# Substitutions in a nanobody designed against a Helicobacter YlxR domain-containing protein

Target, the YlxR domain-containing protein from Helicobacter: MPSSLSSRHFCSSKSVRMCVGCRKRFLQPELLRLAVLDSSVVAFGGVGRSFYFCKECLTSEKVILKALARYKSLTDKPKNLQEIQEIAKEWKK

Starting nanobody, numbered sequentially along the chain: QVQLVESGGGLVQAGGSLRLSCAASESLSSSTYVGWFRQAPGPEREFVATILLSTGRTYYRNSVKGRFTISRDNAKNTVYLQMNNMKPEDTAVYYCAAWDVSSGRSGGDFAYWGQGTQVTVSS

Folding the sequences together gives this model.
């Protein structure tokens, strides 16, 4: 039961997360949330180690590849880059 | 609400094969991953395989590559996991899950999960 329109908006927009590419903070809906599943990257669905990219970092292969270096289980970074680019196309703004 | 029903589990000898099915109660959007996870006795549910419905692209845990194949039949709203050359370490409860590419955009994390099917590999 909404007591006011403003209370609903506050709840839905307050989560802040960090982009692994640029390390800046964003509201969660502005970020693409990804998961590491063994040696693959997929969109997050509640399972797996998750991380976030902002729209700007998703346009730079160099930034994406540099960020992926932190994830040791991702042993094929060019494959993972392609996986992320595919997801970004589906994600839409 | 979508319901996922797994079938095909059971007892198999090492080296044998099983085929798991995951039937969805209604058609899933093309932006959906459908996948298999497993939980052995012990702490963790681990990723096995997933398929992105829009492209048919498949993803596998390294330890099952070459032995397991995930596939789909969109007309039947069903995803399959063919498990060949099975080993005792494949023994687990196998869960089907489905989640959308955008599931993590909002504050909610939504995957649909089946109830699981037991797979036991004896030596």
């Amino acid at each position: 039961m909404p007591s006011s329109l403003s209370s609903r908006h506050f709840c839905s927009s307050k989560s802040v997360r960090m982009c692994v590419g640029c390390r800046k903070r964003f509201l969660q809906p502005e970020l693409l949330r990804l998961a590491v599943l063994d040696s693959s990257v997929v969109a997050f669905g509640g399972v797996g180690r998750s991380f976030y990219f902002c729209k700007e970092c998703l346009t730079s292969e160099k930034v994406i590849l540099k960020a992926l270096a932190r994830y040791k289980s991702l042993t094929d970074k060019p494959k993972n880059l392609q996986e992320i680019q595919e997801i970004a196309k589906e994600w839409k703004k | 609400q979508v319901q996922l029903v797994e079938s095909g589990g059971g007892l198999v000898q090492a080296g044998g094969s099983l085929r798991l099915s995951c039937a969805a109660s209604e058609s899933l959007s093309s932006s959906t991953y459908v996948g298999w996870f497993r939980q052995a006795p012990g702490p963790e549910r681990e990723f096995v395989a997933t398929i992105l419905l829009s492209t048919g692209r498949t993803y596998y845990r390294n330890s099952v590559k070459g032995r397991f194949t995930i596939s789909r039949d969109n007309a039947k709203n069903t995803v399959y996991l063919q498990m060949n050359n099975m080993k005792p370490e494949d023994t687990a409860v196998y869960y089907c899950a489905a989640w959308d590419v955008s599931s993590g955009r909002s504050g909610g994390d939504f995957a649909y999960w089946g109830q699981g099917t037991q797979v036991t590999v004896s030596s």

The structures and outcomes described here were all computed, so every statement about binding is a prediction and not a measurement.

(1) With Y59->W/G104->W in place, the binder was predicted to underperform the starting design, which remained the incumbent. In the binder's CDR2, Y59 had packed against target S40, V42 and E83 and hydrogen-bonded to E86. Tryptophan, which lacks the hydroxyl, kept only S40 and V42. In CDR3, W104 exchanged glycine's backbone hydrogen bond to target Q28 for packing on Q28, P29 and L31 to R33. The salt bridge from binder R61 to target D38 also disappeared, so the added packing may not have repaid the polar losses.

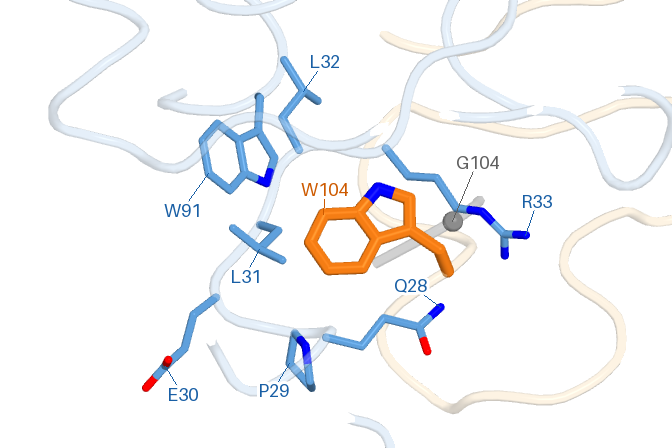
G104->W beside target Q28 to R33 and W91, with the old side chain in gray, the new one in orange and target residues in blue. Throughout, dashed lines are the polar contacts of just the one model drawn; only those that persist from model to model count as bonds in the text.

(2) The R57->S/D109->N variant was expected to bind far less strongly, and was discarded. Binder R57 in CDR2 had formed a salt bridge with target E86, and D109 in CDR3 another with target R33. Both replacements were uncharged. Removing two charge pairs at once may have been the cause, but the variant could not be placed reliably on the target, so its contacts were unknown.

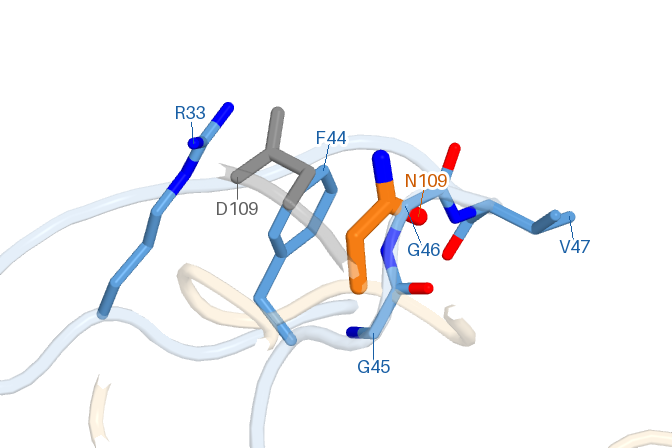
D109->N near target R33 and F44 to V47, with the variant laid onto the earlier design's pose.

(3) The prediction classed Y59->L/F110->Q as affinity-enhancing, and this variant became the incumbent. Binder L59 still packed on target S40 and E83 but gave up V42 and the hydrogen bond to E86. Position 110 in CDR3 only grazed target G45, before and after. Elsewhere, binder Y33, S54 and R57 gained packing on target I87, E90 and Q82 respectively, while several polar links were lost, including R57's salt bridge. Closer packing along this target helix may have helped, although neither substitution could be credited alone.

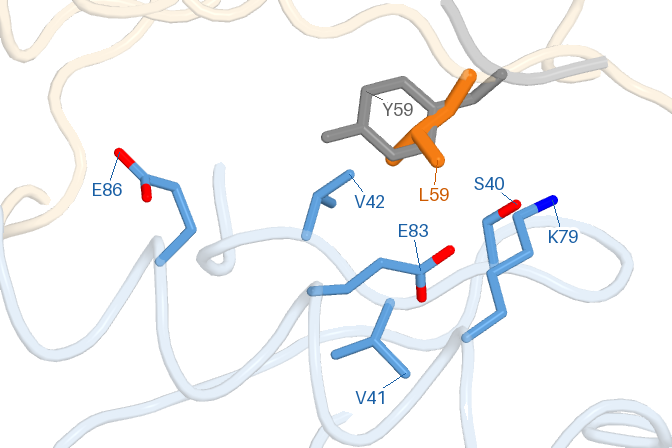
Y59->L among target S40, V42, E83 and E86.

(4) Carrying S31->P/G104->Q, the modelled binder fell far short of the incumbent. Position 31 in CDR1 remained at the fringe of target E90. Binder Q104 packed on target R33 and hydrogen-bonded to its backbone, but the bond to Q28 was gone, as was one from binder S103 to the backbone of target F44. Glycine permits backbone angles that other residues resist, so replacing it may have reshaped CDR3. The proline could also have strained CDR1.

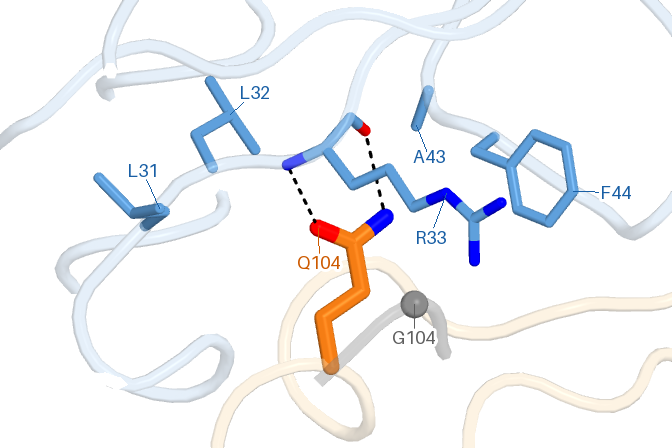
G104->Q beside target L31 to R33, A43 and F44.

(5) Weaker binding was predicted for the L59->S/G104->P variant. Binder S59 hydrogen-bonded to target S40 but gave up leucine's packing on S40 and E83. P104, with no backbone NH and little flexibility, made no stable contact, and binder S103 again lost its bond to target F44. Either reduced packing or a stiffened loop could have been responsible.

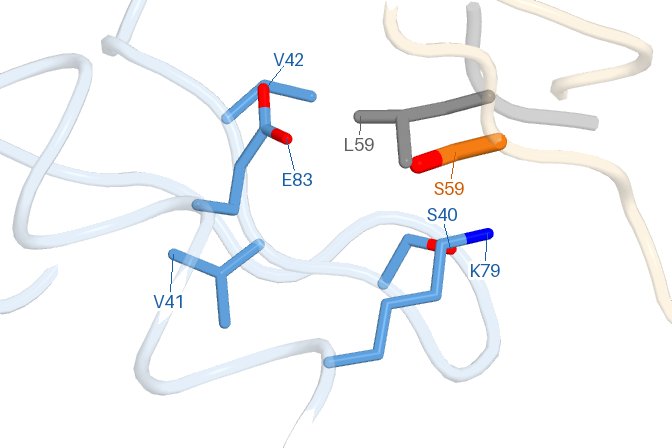
L59->S near target S40, V42 and E83.

(6) S102->T/G104->F was computed to be strongly affinity-reducing. Binder position 102 in CDR3 merely shifted its faint contact from target W91 to E90. F104 packed on W91 in place of the backbone bond to Q28, while binder S103 and R105 lost their contacts with target F44 and P29. The new aromatic contact seemed to come at the expense of the surrounding loop.

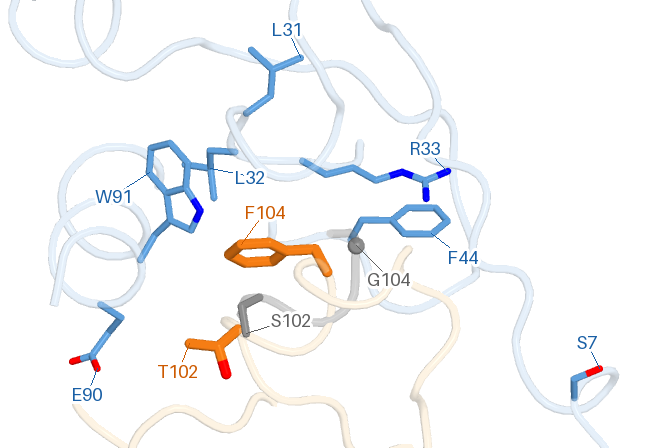
G104->F/S102->T near target R33, F44, E90 and W91.

(7) With S31->R/Y33->W, the binder appeared in the model to lag far behind the incumbent. Binder Y33 in CDR1 had packed on a hydrophobic patch formed by target V42, A43 and I87, whereas W33 only brushed the last two. R31 made marginal contacts with target E90, W91 and K93, without a salt bridge. The pose shifted and binder S54, R57 and L59 each lost packing, suggesting that the indole might be too large for the patch.

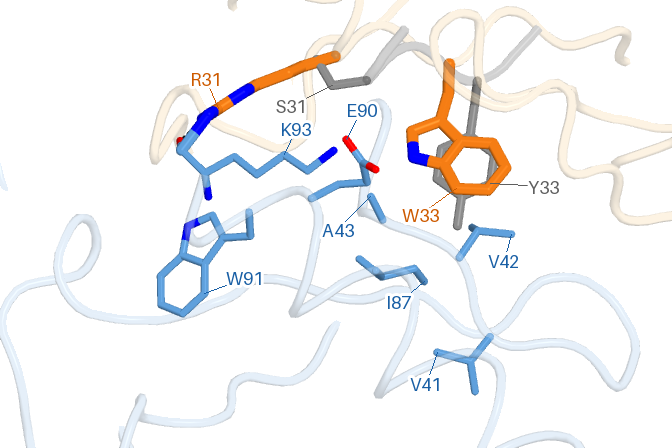
Y33->W/S31->R facing target V42, A43, I87, E90, W91 and K93.

(8) The L59->Y/R105->V variant was expected to bind less strongly. Restoring tyrosine at binder position 59 traded packing on target S40 for V42. Several original polar links returned, including R57's salt bridge, but the packing on target I87, E90 and Q82 gained in variant 3 vanished. In CDR3, the shorter V105 kept target P29 but no longer reached W91. Both changes plausibly cost packing.

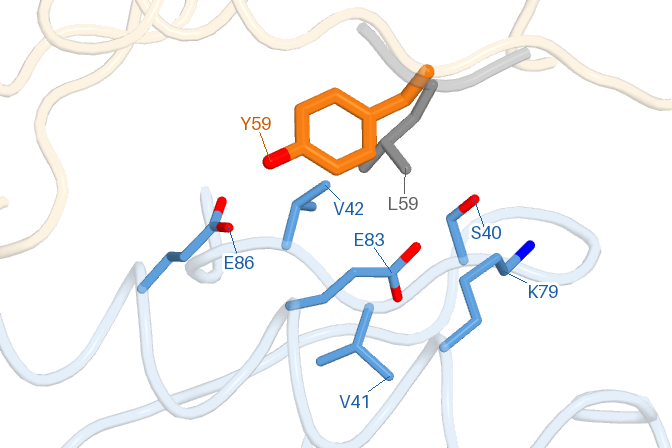
L59->Y among target S40, V42, E83 and E86.

(9) Modelling marked Y33->P/T55->E as sharply affinity-reducing. The binder adopted a different pose, in which P33 lay against target A43 and G45 and no longer covered V42 or I87. In CDR2, T55 had lightly touched target E86, but E55 found no lasting partner. Loss of the aromatic ring and repulsion from the acidic helix were both possible causes.

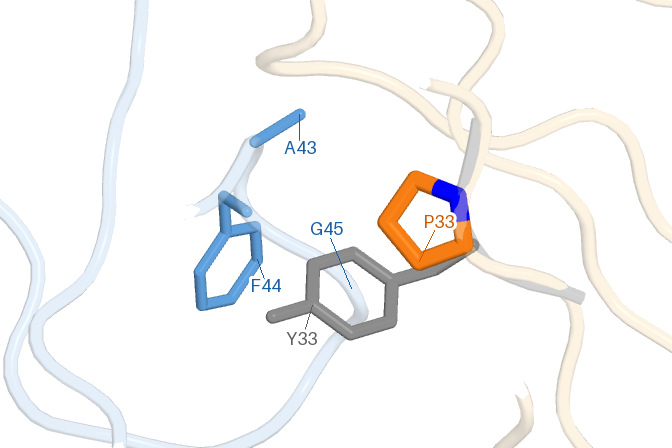
Y33->P near target A43, F44 and G45, with the old binder laid onto the new pose.

(10) With Y33->F/L52->F in place, the binder was predicted to outbind the incumbent, and both substitutions were carried forward. Binder F33 retained packing on target V42, A43 and I87, so those contacts did not need a hydroxyl. In CDR2, L52 had only skimmed target E90, whereas F52 packed on E86, I87 and E90. Its flat ring plausibly covered the isoleucine and the nonpolar stems of both glutamates. Binder R57 also regained its salt bridge with target E86, although R61 lost its own with D38.

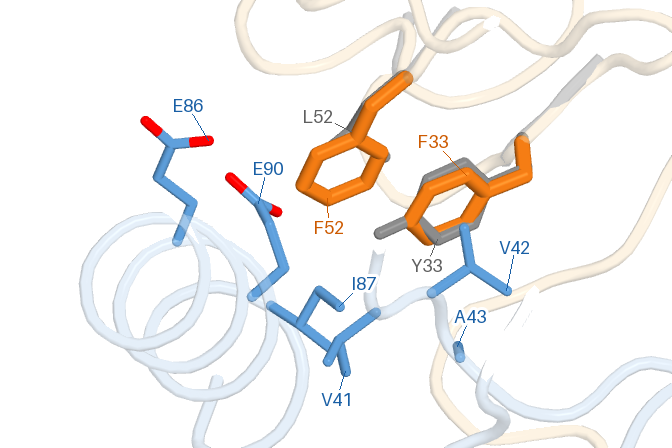
Y33->F/L52->F against target V42, A43, E86, I87 and E90.

(11) The R57->L/S102->F variant was predicted to bind more strongly, and became the new incumbent. Binder L57 kept the packing on target E83 but surrendered arginine's hydrogen bond to Q82 and salt bridge to E86. F102 packed on target W91, which serine had scarcely reached, and binder T55 gained a hydrogen bond to target E86. An exposed salt bridge often contributes little, so the new aromatic contact may have outweighed its loss, though the two substitutions were not separated.

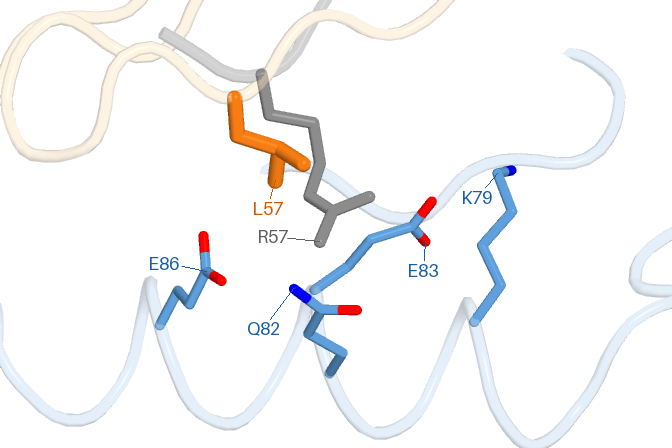
R57->L beside target K79, Q82, E83 and E86.

(12) By prediction, L59->Y/S103->P was affinity-reducing. Binder Y59 packed on the same target residues as leucine, S40 and E83, while P103 in CDR3 lost serine's light contact with target F44. Binder D109 gained several contacts, including a salt bridge with target R33, but binder F37, T55 and L57 lost theirs with target L37, E86 and E83. These mixed changes did not clearly explain the result.

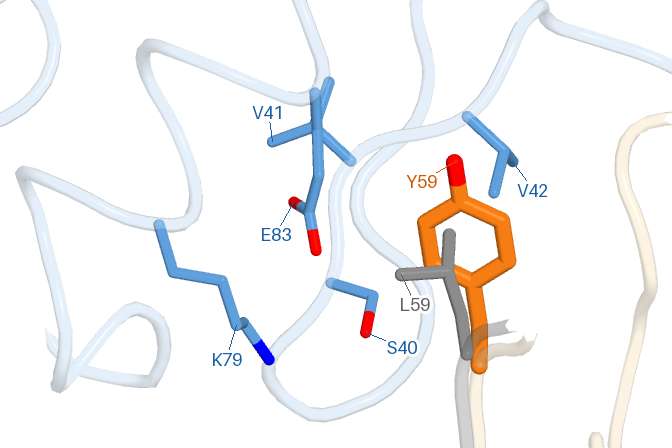
L59->Y near target S40, V42 and E83.

(13) Bearing F52->Y/G104->E, the binder was computed to perform far below the incumbent. Binder Y52 preserved the packing on target E86, I87 and E90. E104 lost the backbone bond to target Q28 and made only glancing contacts, with no salt bridge to nearby R33. Losing glycine may again have disturbed CDR3, although a hydroxyl beside two target glutamates could also have been costly.

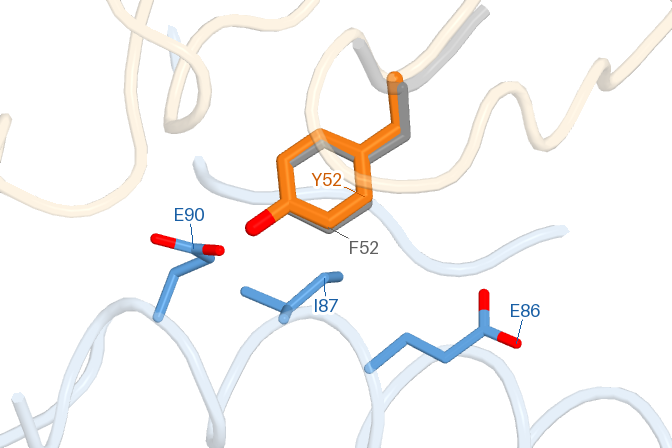
F52->Y against target E86, I87 and E90.

(14) The L57->R/L59->Y variant was expected to bind about as strongly as the incumbent, which was retained. Binder R57 recovered its hydrogen bond to target Q82 and salt bridge to E86, and Y59 added packing on V42. Against this, binder F37, T55 and R61 lost interactions with target L37, E86 and D38. The changes apparently balanced, showing that the two leucines were not required as a pair in this background.

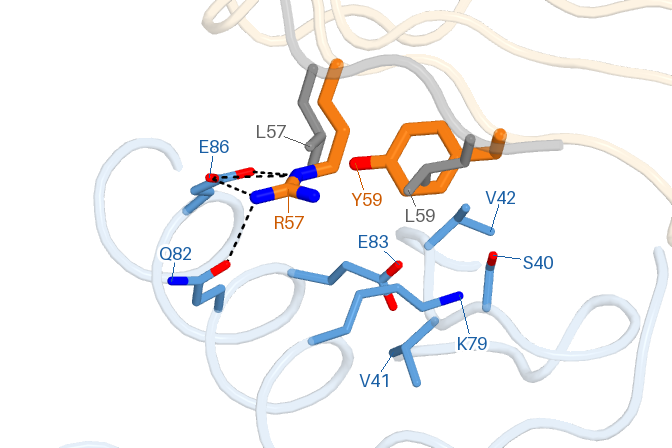
L59->Y/L57->R among target S40, V42, Q82, E83 and E86.

(15) F52->W/A111->V was predicted to be markedly affinity-reducing. Binder W52 contacted the same target residues as phenylalanine, but the neighboring S54 and T55 lost their hold on target E90 and E86, perhaps displaced by the larger ring. In CDR3, V111 packed on target G45 but lost alanine's backbone-to-backbone hydrogen bond with it. A branched side chain may have hindered that close approach.

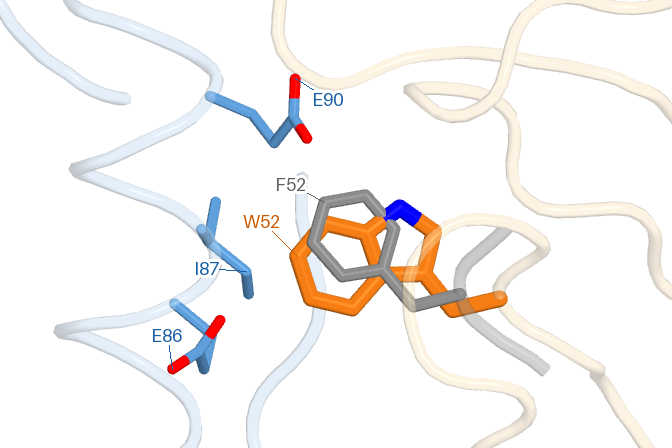
F52->W against target E86, I87 and E90.

(16) With T50->I/F52->Y, the modelled binder underperformed the incumbent. Position 50 in CDR2 remained marginal, its light contact moving from target V42 to L37. Binder Y52 hydrogen-bonded to the backbone of target E86 but no longer packed on E90, and binder F37, T55 and L57 lost contacts. The new bond seemingly did not compensate for the looser fit.

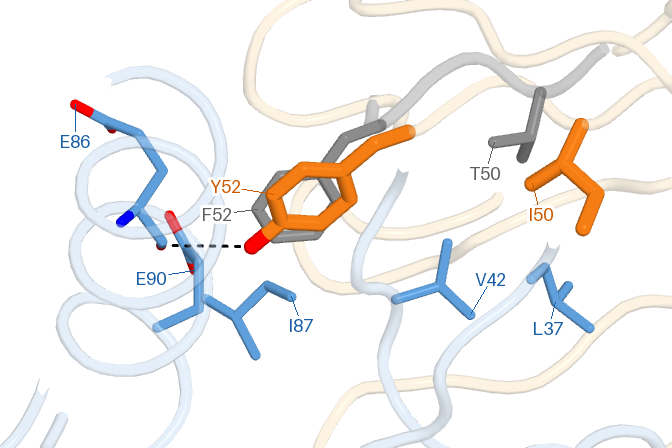
F52->Y/T50->I near target L37, V42, E86, I87 and E90.

The best design overall was variant 11, which carried Y33->F/L52->F/R57->L/Y59->L/S102->F/F110->Q. It had a confidently modelled interface and was predicted to bind far better than the starting nanobody.

Final sequence: QVQLVESGGGLVQAGGSLRLSCAASESLSSSTFVGWFRQAPGPEREFVATIFLSTGLTLYRNSVKGRFTISRDNAKNTVYLQMNNMKPEDTAVYYCAAWDVFSGRSGGDQAYWGQGTQVTVSS

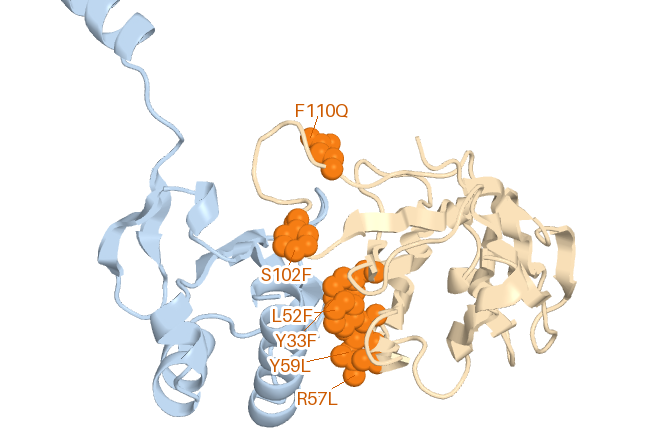
The final complex, with the target in pale blue, the binder in pale orange and side chains that differ from the start as orange spheres.

For this target, the predictions favored a binder that covered the strand at V42 and A43 and the helix from E83 to W91 with well-fitted hydrophobic side chains. Phenylalanine suited binder position 33 over target V42, A43 and I87, position 52 over E86, I87 and E90, and position 102 against W91, with binder W99 and V101 completing this core. Binder positions 57 and 59 accepted either two leucines or the original arginine and tyrosine. In the framework, binder F37, F47 and W113 covered target L37 and V47.

Polar contacts bordered this core. Small hydroxyl side chains at binder S54 and T55 bonded to target E90 and E86, binder R61 and N62 engaged target D38 and S39, and the backbones of binder G104 and A111 bonded to target Q28 and G45.

The predictions disfavored every variant that replaced binder G104, put tryptophan or proline at 33, or put tyrosine or tryptophan at 52. They also disfavored those with proline at 31 or 103, glutamate at 55 or valine at 111, and the joint removal of the charges at 57 and 109. Because substitutions always came in pairs, the recurring patterns at binder positions 104, 33 and 52 were better supported than any single case.